Side-chain replacements in a minibinder against holo-[acyl-carrier-protein] synthase

A phenylalanine on a target helix, flanked by a glutamate and a lysine, offers a flat nonpolar surface amid charged neighbours. It belongs to holo-[acyl-carrier-protein] synthase from Mycoplasmatota, paired here with a three-helix minibinder of 72 residues. Nothing below rests on binding measurements: every structure and outcome is a prediction.

Target sequence: MDDTIKRVFYRQSKSSRRKHMNGLGVDIVRISRFGNLILESKKYRKILSDPETEIFERLTKPERRMEFLAGRFAAKEAIFKALSKTGENFTFPEISVLGDATGALEVTFARETKLRVLVSISHSEENAVAVAVLN

Starting binder: DIEEEKARLLEFLSDLHLDYIISDDDDDDDDEFRARYNLYRKYSAIVASDADLDADDLEAIRRDAREFFHNN

Here is the predicted structure of the unmutated complex.
Amino acid sequence: MDDTIKRVFYRQSKSSRRKHMNGLGVDIVRISRFGNLILESKKYRKILSDPETEIFERLTKPERRMEFLAGRFAAKEAIFKALSKTGENFTFPEISVLGDATGALEVTFARETKLRVLVSISHSEENAVAVAVLN
Amino acid sequence: DIEEEKARLLEFLSDLHLDYIISDDDDDDDDEFRARYNLYRKYSAIVASDADLDADDLEAIRRDAREFFHNN
């Protein structure tokens, strides 16, 4: 490991956890990159939480499965960026992005937290984009 | 501009993370996969949160991440 990398890791390991902060994250990803994942549960479970996996596995059309994976990947990258200054580090399976009864997206975490994150996902034919705001 | 370099590096790290998920070899054990996954997320967290990084730090991170992916 490069000595510069060791110094950067040492500096980060000494950081204290920060109080709640407003944050913003955005991410865009090409939907076609997910074509090889839609039948590979070992792989897509590295992106999806268990509740999301239940929804995903009921989707039947390949294009919808690709869109779902791409959207959740983009959302979780956006959430990661929005949370970057809080000191919290959730893995992608620990994050759930699910529609509520109205269809609006709700973000929940597998570990208890007082963090509140708003997310929105949109698709074009080629890309999924997500924005996340730490409330 | 260092903030633009950070944004490009974060995109690069995200692409590597996804490429690694896509290319996961059935012969790799769970511990090796977890180590690679944790490396990309750790670098991404550092780049996103550390205000003191300079261009040399960013280039070192990019180089280390690229070499780790190709060597494993």

Every replacement is made in the binder. Each design is compared with the reference, the best design so far, which at first is the starting binder.

Tyr37→His/Ser49→Thr underperforms in silico. On helix 2, Tyr37 rests against the target's Thr91 and hydrogen-bonds to its Phe92 backbone. Histidine touches target Phe80, Thr91 and Phe92 and bonds to the Phe90 backbone instead, while Thr49, in a loop, reaches target Lys85. Elsewhere, binder Ser14 and Ser44 lose their contacts with target Glu77 and Phe80, which may outweigh these gains.

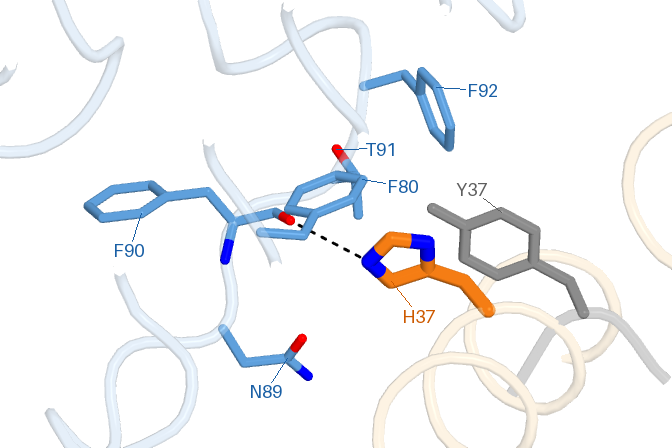
Tyr37→His near target Phe80, Thr91 and Phe92, with the old side chain gray, the new one orange and target residues blue. Dashes in these pictures mark polar contacts in a single prediction; the text counts only contacts that most of the models share.

With Tyr43→Arg/Asp57→Leu, the design underperforms by a wide margin in silico. In the reference, Tyr43 on helix 2 lies against the target's Ile5 and Phe9, and Asp57 on helix 3 forms a salt bridge with its Arg11. The variant cannot be placed reliably. Putting a charge on a nonpolar patch and removing an ion pair are both plausible causes.

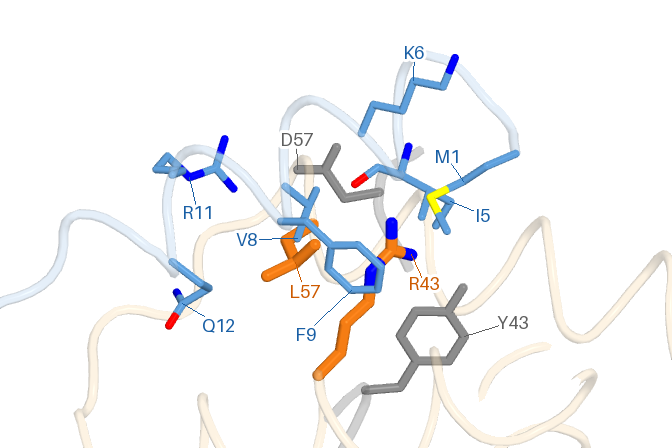
Tyr43→Arg/Asp57→Leu, overlaid on the earlier pose, with target Ile5, Val8, Phe9 and Arg11.

Asp24→Ser/Ala48→Leu outperforms the starting binder in silico and becomes the reference. Loop residue 24 trades a salt bridge with target Lys46 for a hydrogen bond. On helix 2, Ala48 only grazes the target, whereas leucine reaches its Lys81 and Ser84. Binder Ile21 also gains contact with target Lys46, although Tyr37 gives up its bond to the target's Phe92 backbone. The added packing probably helps, but neither replacement can take sole credit.

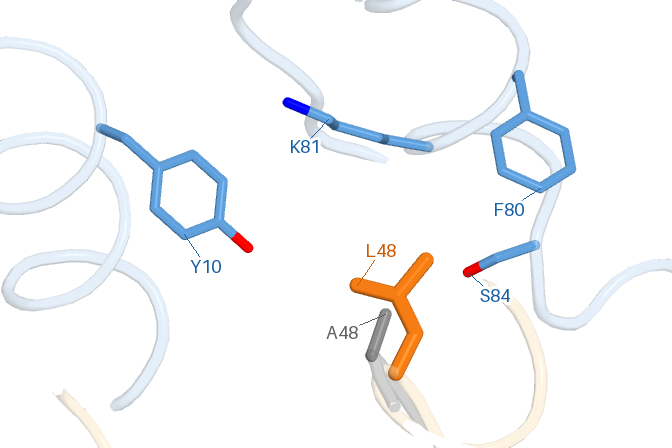
Ala48→Leu beside target Lys81 and Ser84, with the old binder overlaid on the new pose.

Glu3→Met/Ala45→Tyr performs on a par with the reference and is not kept. Position 3 on helix 1 makes no lasting contact in either form. On helix 2, Ala45 brushes target Phe80, while tyrosine leans on target Ser84. That gain may be offset as binder Tyr37 loses contact with target Phe92.

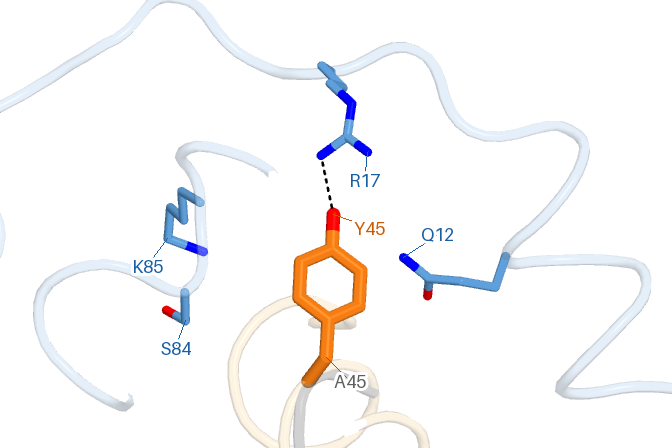
Ala45→Tyr near target Ser84 and Lys85, with the old binder overlaid on the new pose.

In silico, Lys6→Ile/Tyr37→Ile underperforms. Position 6 on helix 1 stays clear of the interface. Tyr37 now lies along the target's Phe90, Thr91 and Phe92 and bonds to the Phe90 backbone. Isoleucine, shorter and lacking a hydroxyl, holds none of these contacts, and the binder shifts, so position 37 is the likelier cause in this setting.

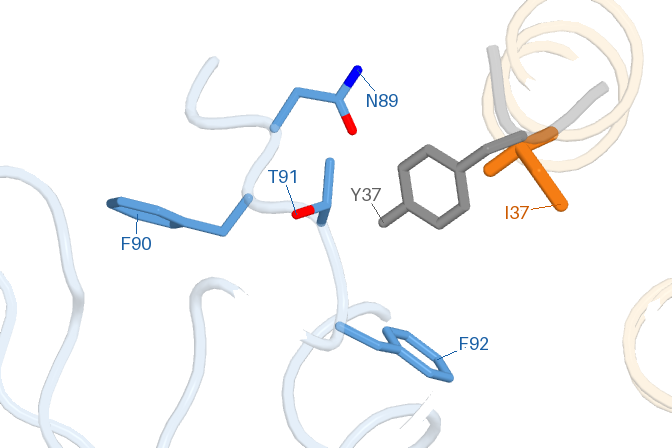
Tyr37→Ile beside target Phe90, Thr91 and Phe92.

The design carrying Leu18→Asn/Asp19→Asn greatly underperforms in silico. On helix 1, Leu18 nestles among the target's Arg33, Phe34 and Phe73, and Asp19 pairs with that same arginine. The variant has no dependable placement. Asparagine is presumably too polar for the aromatic patch, and it lacks the charge for a salt bridge.

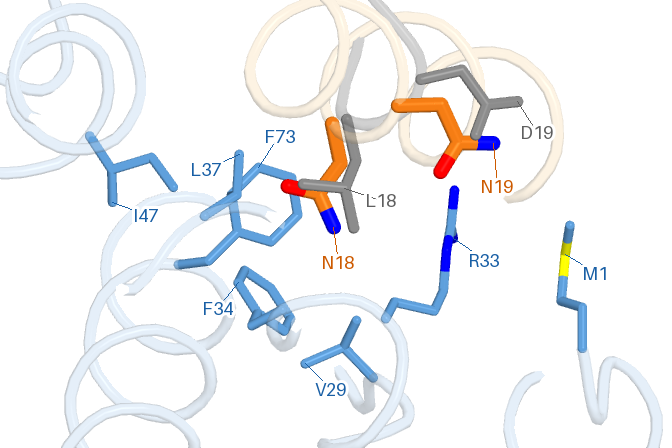
Leu18→Asn/Asp19→Asn, overlaid on the earlier pose, with target Arg33, Phe34 and Phe73.

Arg41→Phe/Ser44→Ile outperforms the reference by a large margin in silico and is carried forward, along with Ser24 and Leu48. Both positions lie on helix 2. Arg41 touches target Phe80 and hydrogen-bonds to target Asn89 and the Glu88 backbone. Phenylalanine gives up those bonds but spreads across the target's Phe80, Leu83, Ser84, Glu88 and Asn89. Residue 44 switches from target Phe80 to Lys81, whose long carbon chain suits isoleucine. New salt bridges also join binder Asp27 to target Lys42 and binder Arg34 to target Glu94. Better burial of nonpolar surface is a likely explanation for the pair's effect.

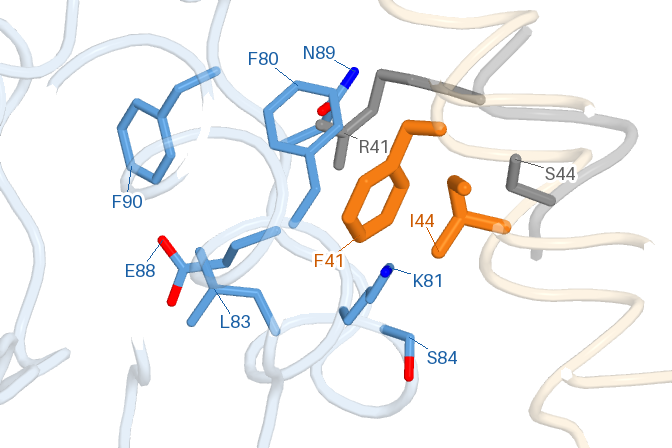
Arg41→Phe/Ser44→Ile among target Phe80, Lys81, Leu83, Ser84 and Asn89.

Leu10→Glu/Tyr40→His underperforms severely in silico. Leu10 on helix 1 only skims target Lys81, but Tyr40 on helix 2 covers target Glu77 and Phe80 and hydrogen-bonds to the glutamate. No trustworthy complex emerges for the variant. Histidine may be too short to do both jobs, and the new charge at position 10 could also contribute.

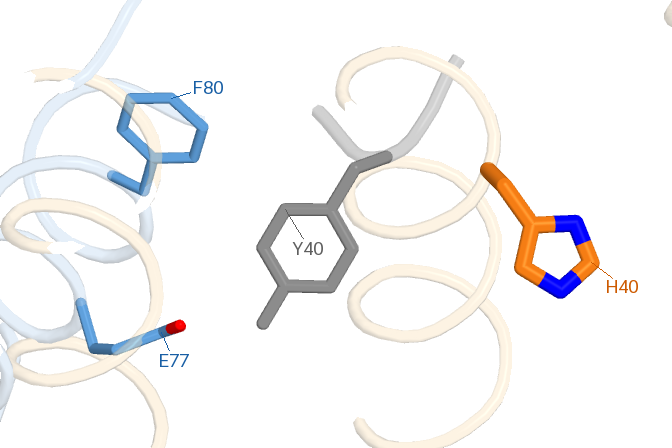
Tyr40→His, overlaid on the earlier pose, with target Glu77 and Phe80.

For Glu11→Gln/Phe33→Asp, the computed result is about even, and the reference stays. Glu11 on helix 1 has no stable partner, whereas glutamine bonds to the target's Ile28 backbone. Phe33 on helix 2 lies against target Lys46, Thr91 and Pro93, and aspartate keeps only a faint contact with the lysine. Either the ring contributes little or the gains compensate.

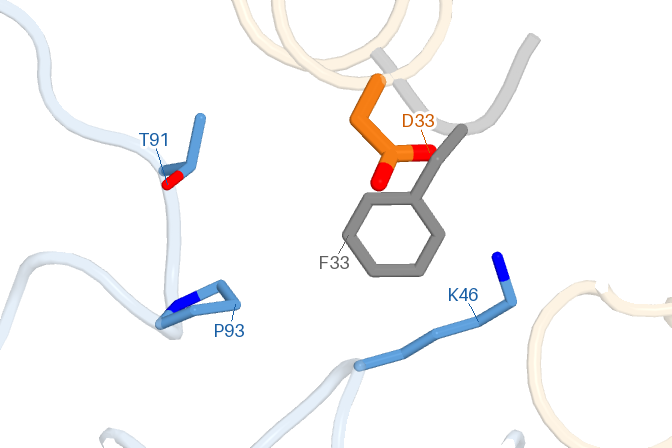
Phe33→Asp near target Lys46, Thr91 and Pro93.

Glu11→Gln/Ser49→Thr roughly matches the reference and is set aside. Gln11 makes the same backbone bond, and Thr49 touches target Lys85, where serine had no steady partner. Binder Asp50 moves its salt bridge from target Lys85 to Arg11. These extra contacts seem to bring little net benefit.

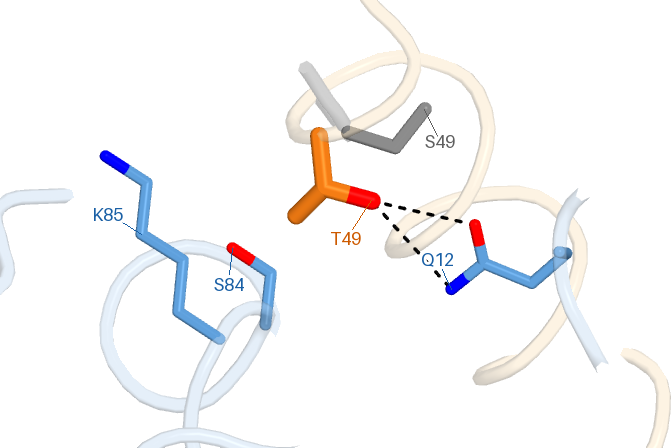
Ser49→Thr near target Gln12, Ser84 and Lys85, with the old binder overlaid on the new pose.

Leu18→Phe/Phe33→His underperforms the reference in silico. Phe18 keeps leucine's partners and adds target Leu37, but binder Ile21 loses that residue, and binder His17 loses its bond to target Glu77. His33 makes no lasting contact. Since losing the ring at 33 was tolerated earlier, crowding by the larger side chain at 18 is the more plausible cause.

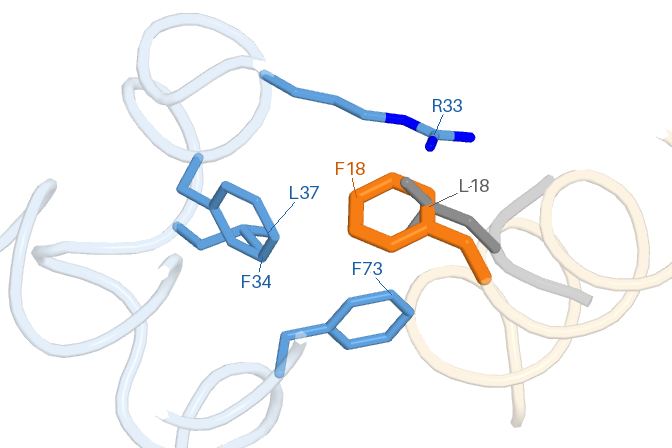
Leu18→Phe among target Arg33, Phe34, Leu37 and Phe73, with the old binder overlaid on the new pose.

Asp15→Asn/Tyr37→Ser leaves predicted performance about unchanged and is not adopted. On helix 1, Asn15 keeps a hydrogen bond to target Arg33 but forfeits aspartate's salt bridge. Tyr37 in this reference touches target Phe80, Thr91 and Phe92 and bonds to target Asn89 and the Lys46 backbone, while serine retains only Thr91. The contacts do not explain why so much can go at no clear cost.

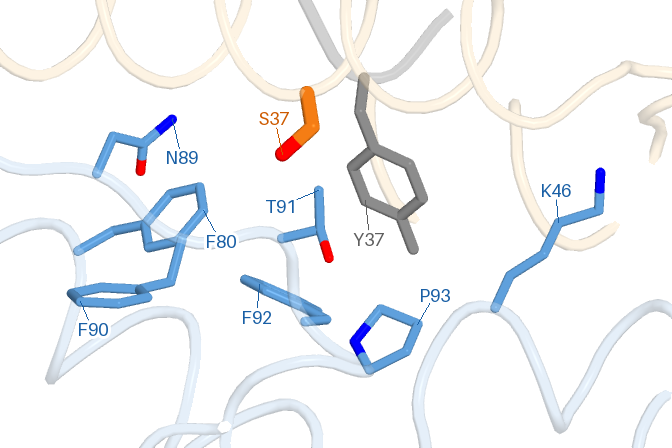
Tyr37→Ser with target Lys46, Phe80, Thr91 and Phe92.

Tyr37→Ser/Asn71→Ser also runs level with the reference, which stands. Position 71 on helix 3 has no steady contact before or after, so this comes close to testing Ser37 alone. The earlier designs with histidine or isoleucine here underperformed. Perhaps Phe41 and Ile44 now anchor the helix, or a small serine is simply easier to accommodate.

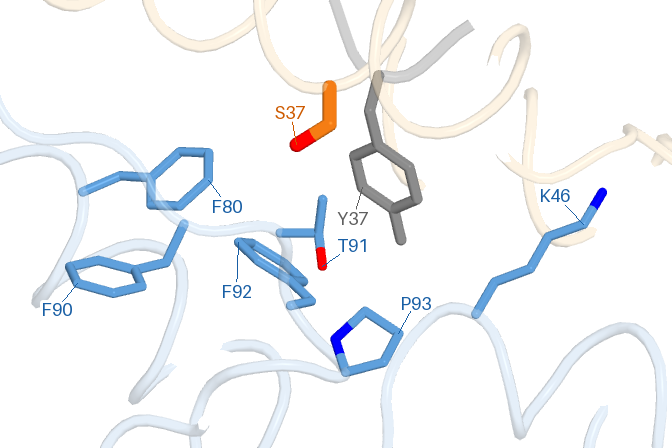
Tyr37→Ser beside target Phe80, Phe90, Thr91 and Phe92.

Phe33→Asp/Asn38→Asp makes no clear difference in silico and is dropped. Asp33 merely brushes target Thr91 and Pro93, and Asp38 on helix 2 preserves asparagine's hydrogen bond to target Asn89. The target's Lys46 loses binder Ser24 but pairs with binder Asp28, suggesting that the acidic loop can supply alternative partners.

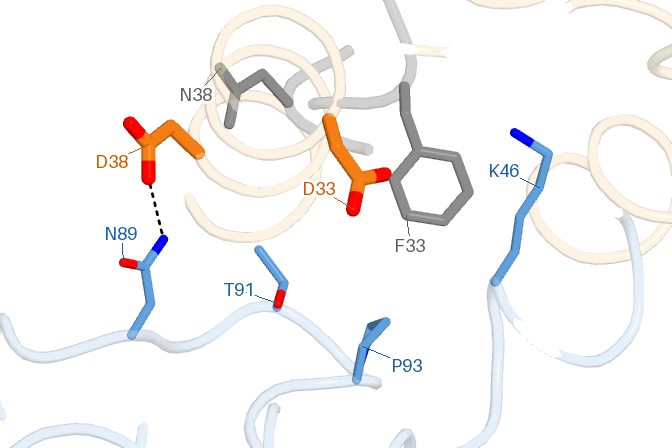
Phe33→Asp/Asn38→Asp with target Lys46, Asn89, Thr91 and Pro93.

With Ser14→Thr/Ala45→Gly, the binder underperforms heavily in silico. Ser14 on helix 1 hydrogen-bonds to target Asp27, whereas threonine sits against target Phe73 and Glu77. Glycine loses most of alanine's contact with target Ser84, and binder Leu48 parts from that serine too. Branching at 14 may fit poorly, and glycine may loosen helix 2, but the effects cannot be separated.

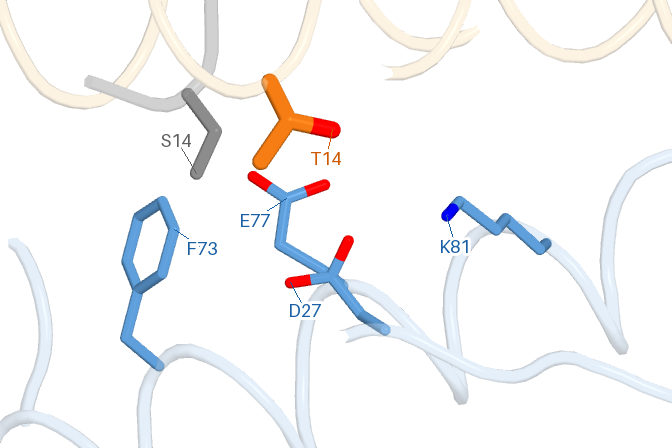
Ser14→Thr among target Asp27, Phe73, Glu77 and Lys81.

Arg34→Lys/Leu48→Trp underperforms by a large margin in silico. Arg34 on helix 2 touches target Thr91 and pairs with target Glu94, and lysine scarcely reaches either. Tryptophan keeps target Lys81 but leaves Ser84 for the target's Leu24 and Gly25. Salt bridges to target Lys42 and Lys85 also vanish. The bulky ring may unsettle the fit, or the lost arginine may matter.

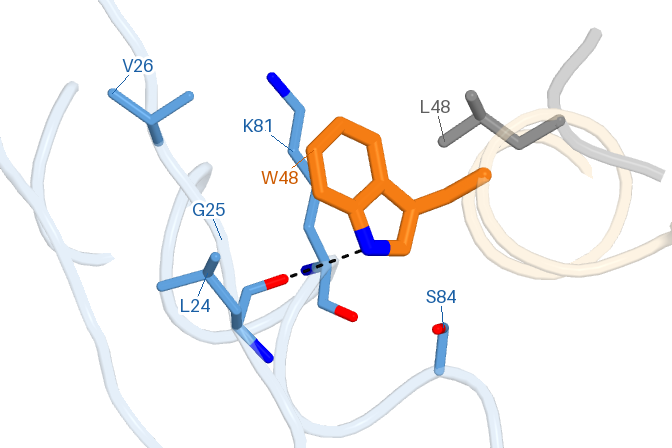
Leu48→Trp with target Leu24, Gly25, Lys81 and Ser84.

Phe33→Asp/Tyr37→Ser is comparable to the reference in silico and does not displace it. Asp33 forms a salt bridge with target Lys46, and Ser37 touches only target Thr91. Removing both rings has no clear cost, which suggests that neither is essential in this reference.

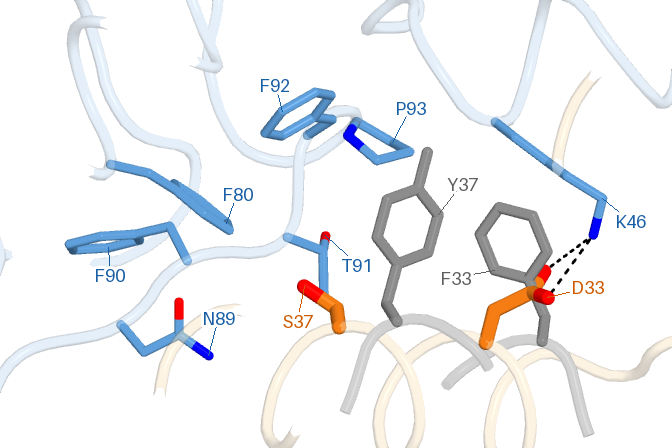
Phe33→Asp/Tyr37→Ser with target Lys46, Thr91, Phe92 and Pro93.

The best design overall carries Asp24→Ser/Arg41→Phe/Ser44→Ile/Ala48→Leu. It far outperforms the starting binder in silico, and its interface is predicted with confidence.

Final sequence: DIEEEKARLLEFLSDLHLDYIISSDDDDDDDEFRARYNLYFKYIAIVLSDADLDADDLEAIRRDAREFFHNN

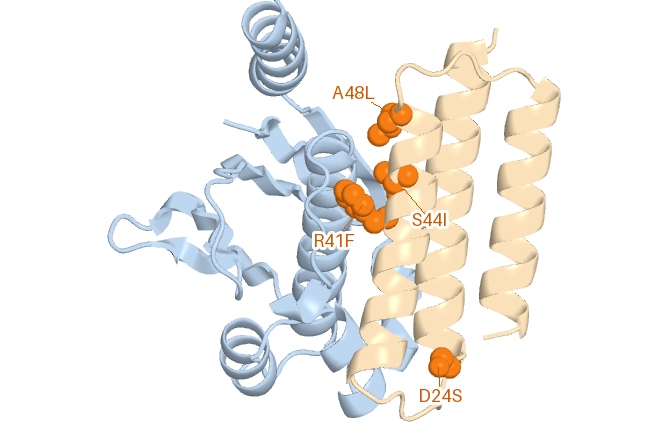
The final complex, with the target pale blue, the binder pale orange and the side chains that differ from the start as orange spheres.

The predictions favor a binder whose helix 2 covers the target from Phe80 to Ser84 with nonpolar side chains: Phe41, Ile44, Ala45 and Leu48, with Tyr40 also bonding to target Glu77. On helix 1, they favor a leucine at 18 against target Phe34 and Phe73, an aspartate at 19 for target Arg33, and a small serine at 14. At the edges, the binder's polar, acidic loop meets target Lys42 and Lys46, and its Arg34 meets target Glu94. Once Phe41 and Ile44 are present, positions 33 and 37 accept aspartate and serine.

Because the replacements came in pairs, the cautions are inferences. The predictions disfavor a polar or larger residue at 18, histidine at 40, threonine at 14 combined with glycine at 45, and tryptophan at 48 combined with lysine at 34. In the starting binder, they also disfavor giving up Tyr43 and Asp57 together.